Student: The target is Minor tail protein: MKLDTRSATERAKLDIANLWSGGHIGLHTAQWGYKVVEQLFTPDTVYASIAPDNGDLTFYWRGGDRSVHLDLFSDKTCWMAATRPGKRFKHYSRDGEIADWMRDELADFSAAIEAANPNWREQEL

The starting nanobody is: EVQLLESGGGLVQPGGSLRLSCAASGFTFTTLAMSWVRQAPGKGPEWVSGISASGSTTYYADSVKGRFTISRDNSKNTLYLQMNSLRAEDTAVYYCAKLTYDSSINDLIEYRGQGTLVTVSS

Predicted starting complex, target first:
Amino acid sequence: MKLDTRSATERAKLDIANLWSGGHIGLHTAQWGYKVVEQLFTPDTVYASIAPDNGDLTFYWRGGDRSVHLDLFSDKTCWMAATRPGKRFKHYSRDGEIADWMRDELADFSAAIEAANPNWREQEL
Amino acid sequence: EVQLLESGGGLVQPGGSLRLSCAASGFTFTTLAMSWVRQAPGKGPEWVSGISASGSTTYYADSVKGRFTISRDNSKNTLYLQMNSLRAEDTAVYYCAKLTYDSSINDLIEYRGQGTLVTVSS
């Protein structure tokens, strides 16, 4: 079994650079993406799916009946929405800074994934 | 020291072909996505093409799609741009580029070489 030793931070940075090289995002969006990843992600953060959205950057996490969606905009703002059992869909205002509630939502998601699948980090390269 | 050195430019007639090379050194080339950017006289830079670190995924601006081919040889630390069916509007200085961290501004920059001039005479 081969383990992917890259953190969610390292993988996100590689994905952002690939999107930049492909002309899907510009330099300013790449800069904002790197800053957000460095300020928001922790060693326990589950791997994100990352895609461009008309020049902006979208992060998406899904596990079972839980999800987190984070949009980054070229004006250096972002917003986050999350769903989970027993809680209605949250809508969050745009924010120019990474706030504690964003960290809490992503940490809650990651903890739930860890509990359900403690081997989520064990992926082949 | 990071270096990107473009070569292979020159004067060519419309409809002709050129192959540009970008020799890379001073960083781990095989782990980085790369792009080609061009700048026509008196105009701003224009993204042309990009390629993933492994070379498995390639991207093209609409203006060059079907005429240009990006590739890389990771064993030689070299990026290539094959340009076919050249047109007068392809005249520009061509640069290879990558993202790099610049500590003086504490942020990413688009790092590019000195460029190679392609002139397509009408």

All structures and effects on binding here are computed predictions, not measurements.

The first trial is S35Y, numbering sequentially along each chain. Binder S35, in CDR1, only grazes target W20 and S21. What does tyrosine do?

Tutor: Computed binding goes down sharply. The nanobody can no longer be placed with confidence, probably because the ring is too bulky for the space beside those residues.

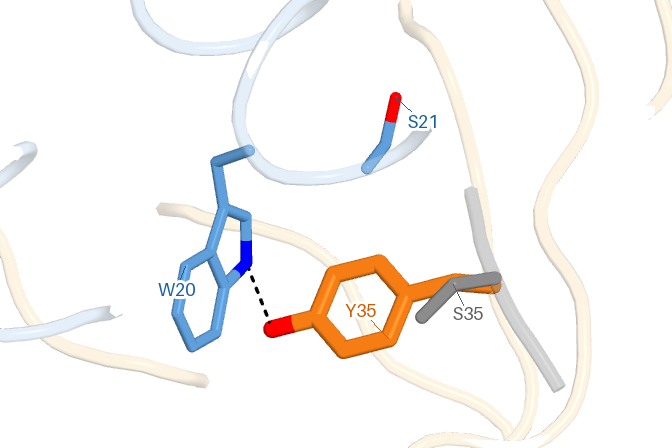
Binder edit S35Y near target W20 and S21, with the old side chain gray, the new one orange and target residues blue. Only one of the repeated predictions is pictured each time, with dashes for its possible hydrogen bonds; the discussion ignores those that don't recur across predictions.

Student: Binder Y59, in CDR2, rests against target G22 and H24. What about Y59H?

Tutor: The predicted effect is neutral, so the parent stays. Histidine keeps both contacts, suggesting that a smaller polar ring can cover this target loop.

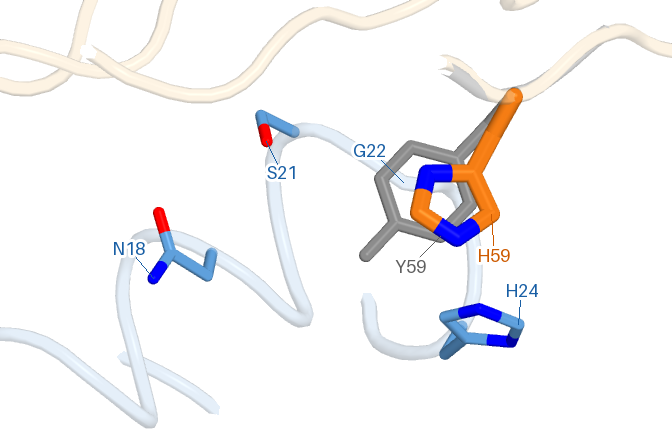
Binder edit Y59H with target N18, S21, G22 and H24.

Student: And D107T, where the CDR3 aspartate lies against target Q31?

Tutor: It is expected to hurt badly, and no reliable binding arrangement emerges. Threonine branches close to the backbone, which may distort this stretch of CDR3.

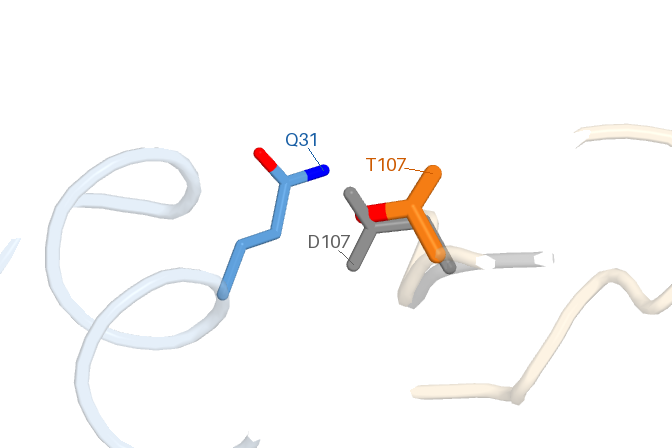
Binder edit D107T beside target Q31.

Student: A33T comes with G55S. Binder A33, in CDR1, touches target N18, while G55, in CDR2, has no consistent contact.

Tutor: Their predicted effect is strongly negative, leaving the nanobody's position uncertain. Threonine might crowd the target helix, or serine might disturb a turn that needs glycine. The pair doesn't reveal which.

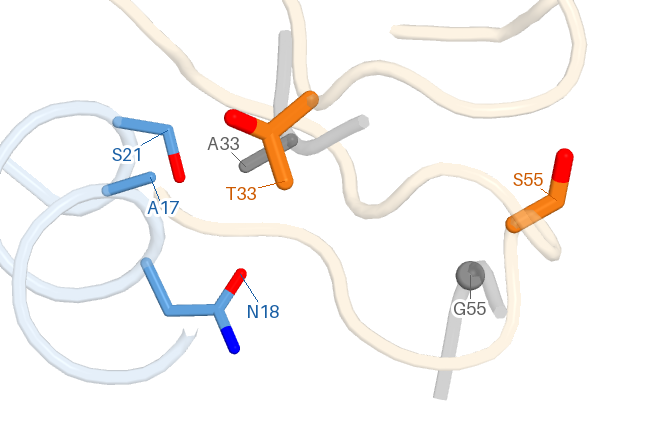
Binder edits A33T and G55S with target A17, N18 and S21.

Student: Binder E110, in CDR3, hydrogen-bonds to target W20 and sits against it and L27. How does E110F fare?

Tutor: Computed binding falls steeply, with no dependable model of the complex. Although those neighbors are hydrophobic, a rigid ring may fit poorly where a flexible, polar-tipped chain does well.

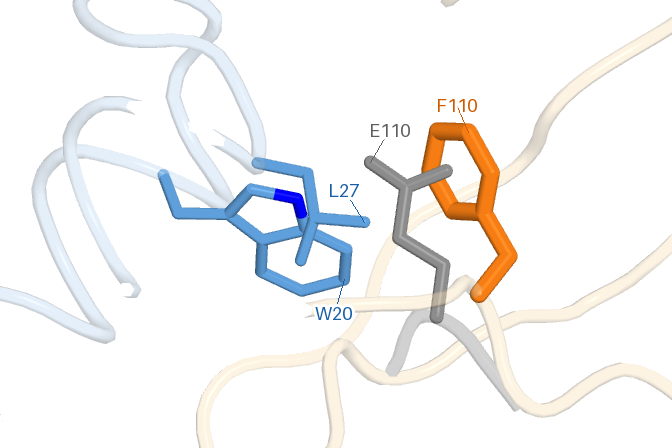
Binder edit E110F, laid onto the parent's pose, with target W20 and L27.

Student: What about I51T with A53H? These CDR2 residues brush target S21 and N18, respectively.

Tutor: Together they are expected to make little difference, and neither is kept. Binder T51 hydrogen-bonds through its backbone to target S21, and binder H53 meets target L14. Added contacts evidently don't guarantee a gain.

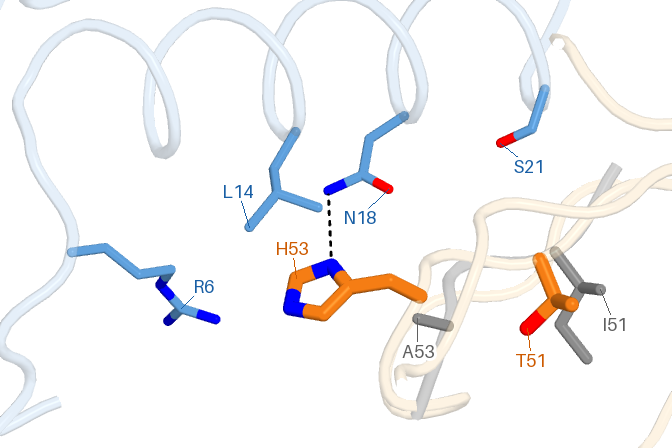
Binder edits A53H and I51T with target R6, L14, N18 and S21.

Student: Now I51T is paired with T31R. Binder T31, in CDR1, skims target L14, as binder I51 does target S21.

Tutor: Computed binding holds level, and the parent stands. Both positions remain marginal, which may explain it, although binder Y59 loses its contact with target H24.

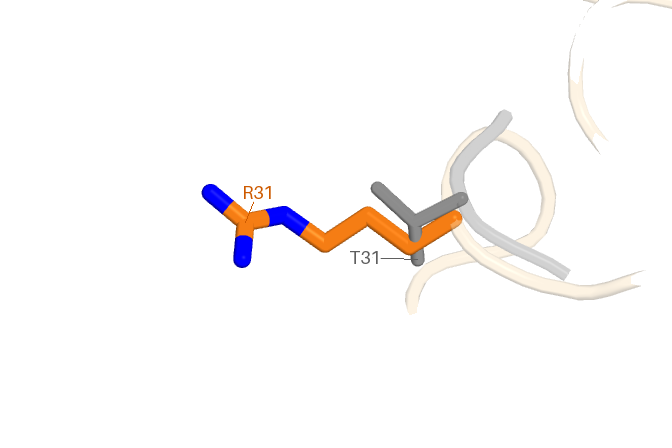
Binder edit T31R, with no target residue close enough to draw.

Student: Y59F removes the hydroxyl from the binder ring lying on target G22 and H24. What follows?

Tutor: The predicted effect is negative. Phenylalanine touches the same residues, so the contacts don't explain the loss. Since histidine is tolerated, a polar group on the ring may matter.

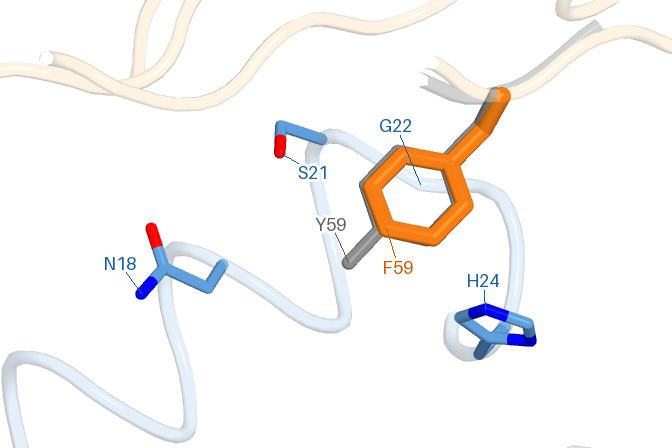
Binder edit Y59F with target N18, S21, G22 and H24.

Student: Next come D107N and I109S in CDR3. The aspartate leans on target Q31, and the isoleucine just reaches target L27.

Tutor: Computed binding goes up, and this becomes the parent. Binder N107 hydrogen-bonds to the backbone of target Q31 and contacts Q31, Y34 and K35, while binder S109 remains peripheral. Elsewhere, binder A33 gains backbone hydrogen bonds to target N18 and S21, binder S35 settles against target S21, and binder L108 loses its packing against target Q31. Asparagine can donate a hydrogen bond where aspartate cannot, a plausible reason, but neither edit is tested alone.

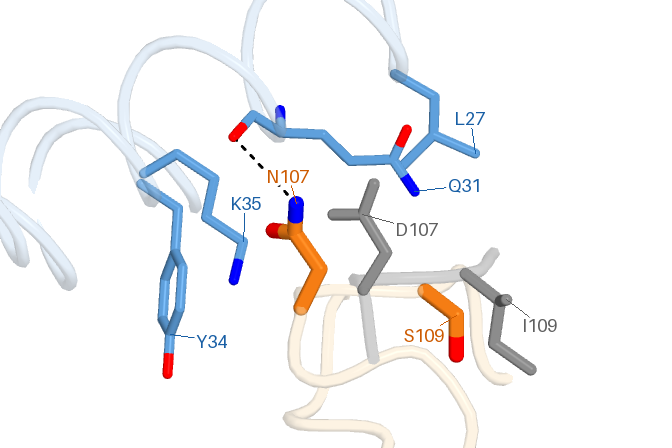
Binder edits D107N and I109S with target L27, Q31, Y34 and K35.

Student: In this parent, binder E110 rests on target W20. What does E110D do?

Tutor: It is expected to hurt. Aspartate retains the charge and that contact, so glutamate's extra length may allow a better fit against the tryptophan.

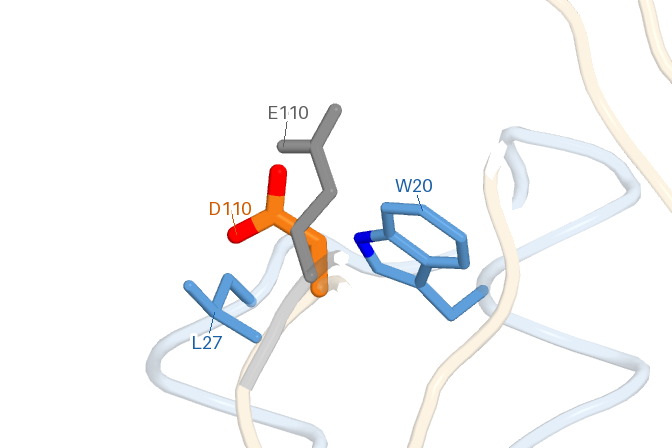
Binder edit E110D with target W20 and L27.

Student: And I105T, at a CDR3 residue that only grazes target Q31?

Tutor: The predicted effect is large and negative. Threonine makes no lasting contact. Some packing appears elsewhere, but binder A33 and N107 lose their hydrogen bonds to the target. Perhaps isoleucine supports the shape of CDR3, and with it the seating of the whole nanobody.

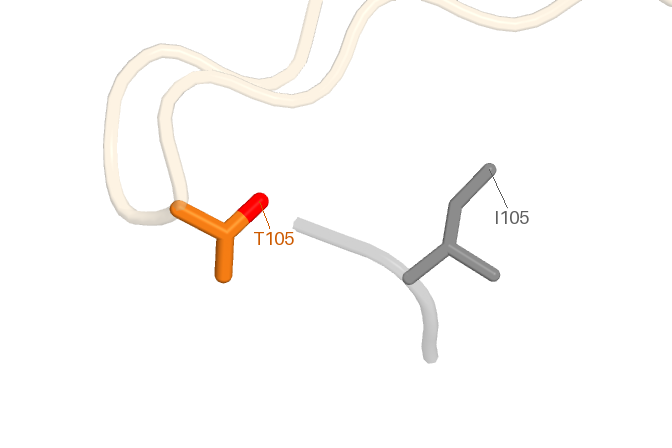
Binder edit I105T, with the parent laid onto the new pose and no target residue near enough to draw.

Student: Binder G50, in CDR2, has a glancing contact with target S21. What happens with G50N?

Tutor: Computed binding drops a long way, and no convincing pose remains. There may be too little room for asparagine where the target helix ends.

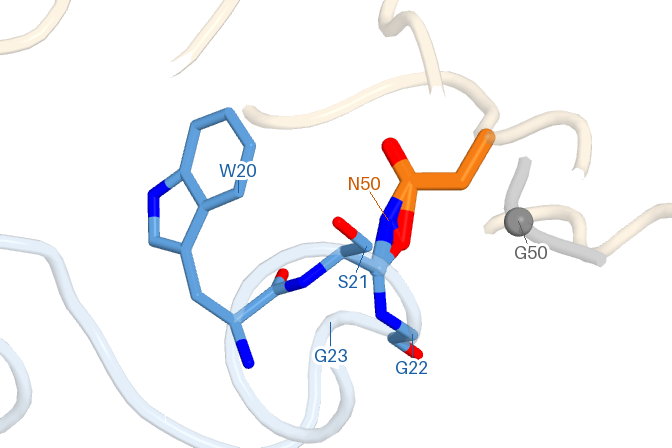
Binder edit G50N with target W20, S21, G22 and G23.

Student: Binder S35 now sits against target S21. How about S35T?

Tutor: No real change is predicted, so serine stays. Threonine touches target W20 and S21 and hydrogen-bonds to the latter's backbone. The site seems to have space for an extra methyl group, though not for tyrosine's ring.

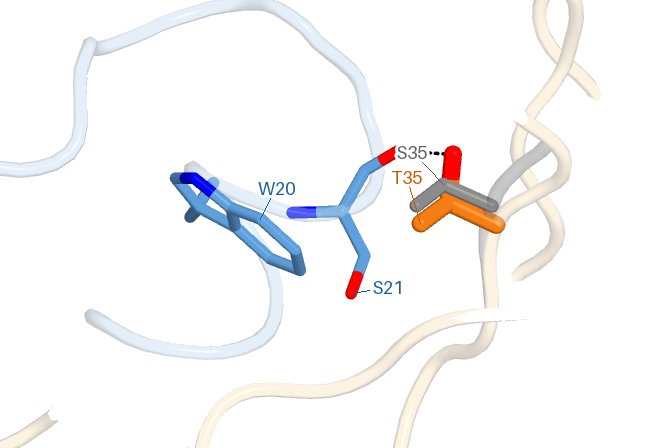
Binder edit S35T with target W20 and S21.

Student: M34D changes a CDR1 methionine that hardly meets target S21. What is the result?

Tutor: This edit is expected to help, and it joins the parent. Aspartate itself only brushes target W20 and S21. However, binder A33 and S35 now press on target W20, and binder W47 on target S21, while A33 gives up its hydrogen bonds and its contact with target N18. This position usually points into a nanobody's core, so the gain may come indirectly from a shift in CDR1. A buried charge could also cost folding stability.

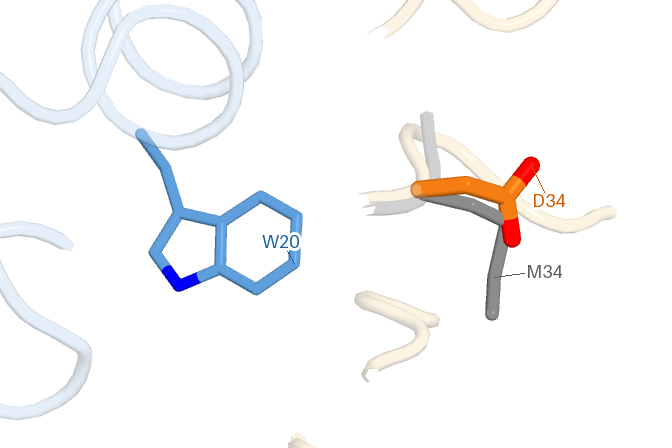
Binder edit M34D near target W20, with the previous parent laid onto the new pose.

Student: Binder Y101, in CDR3, lies against target Y34. What does Y101W bring?

Tutor: Computed binding is about the same, and tyrosine is retained. Tryptophan meets the same residue, so its larger ring apparently finds nothing more to grip.

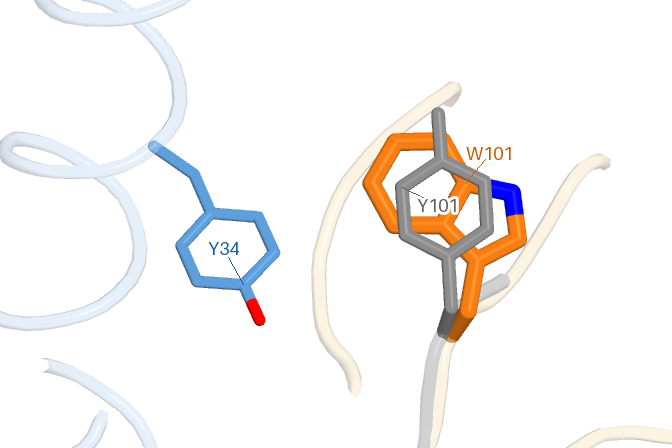
Binder edit Y101W beside target Y34.

Student: What about I51T alone? Binder I51 still skims target S21.

Tutor: The predicted effect is neutral, leaving the parent unchanged. Threonine's contact is just as faint, consistent with this side chain contributing little to the interface.

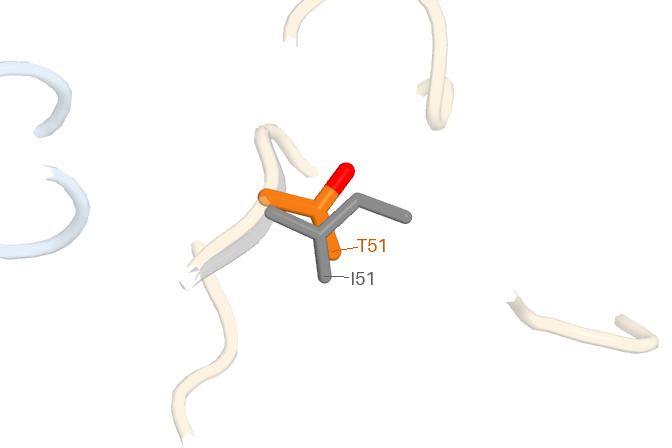
Binder edit I51T, with no target residue within drawing range.

Student: Binder L108, in CDR3, contacts target A30, Q31 and Y34, and its backbone hydrogen-bonds to Q31. How does L108Y fare?

Tutor: The predicted effect is positive, and the edit is kept. Tyrosine preserves those contacts, reaches target I16 and hydrogen-bonds to the backbone of target K13. Target Y34 also gains a hydrogen bond from binder N106 and packing from binder N107. The longer, hydroxyl-tipped side chain probably helps by bridging the two helical stretches.

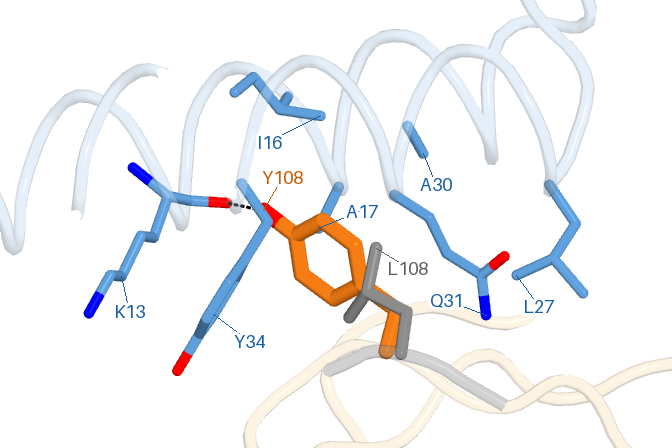
Binder edit L108Y with target K13, I16, A17, L27, A30, Q31 and Y34.

Student: Which design is best overall?

Tutor: The one carrying M34D, D107N, L108Y and I109S. Its computed binding is far above the starting design's, and its interface is confidently predicted.

Its sequence is: EVQLLESGGGLVQPGGSLRLSCAASGFTFTTLADSWVRQAPGKGPEWVSGISASGSTTYYADSVKGRFTISRDNSKNTLYLQMNSLRAEDTAVYYCAKLTYDSSINNYSEYRGQGTLVTVSS

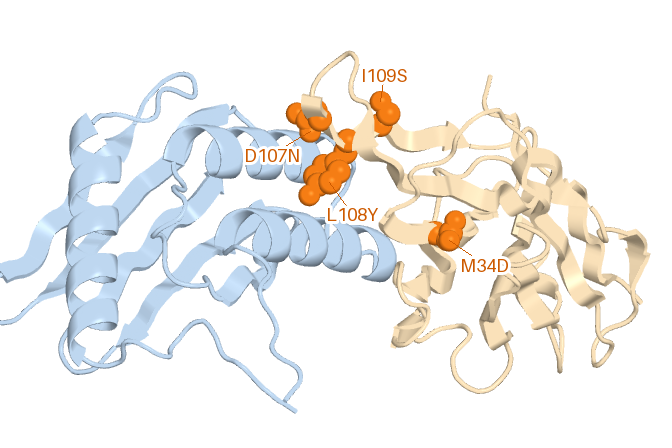
The whole final complex, with the target pale blue, the binder pale orange and side chains that differ from the start as orange spheres.

Student: So what does this target want from a binder?

Tutor: The predictions favor a close fit around target A17 and W20, supplied by binder L32, A33, S35, A97, L99 and E110. Position 35 suits a small side chain, serine or threonine, and 110 prefers glutamate to aspartate or phenylalanine. Binder W47 and Y59 cover target S21 and the adjoining loop, with a polar ring, tyrosine or histidine, favored at 59. Aspartate at binder position 34 seems to help indirectly.

Along the target helix from A30 to E38, the predictions favor aromatic packing and neutral hydrogen-bonding groups: binder Y101, N106, the bridging Y108, and N107, whose benefit is seen only together with S109.

They argue against bulk at binder position 35, asparagine in place of G50, threonine at 105 or 107, and the A33T and G55S pair. Even residues that scarcely touch the target deserve care, since they may leave it room or hold a binding loop in shape.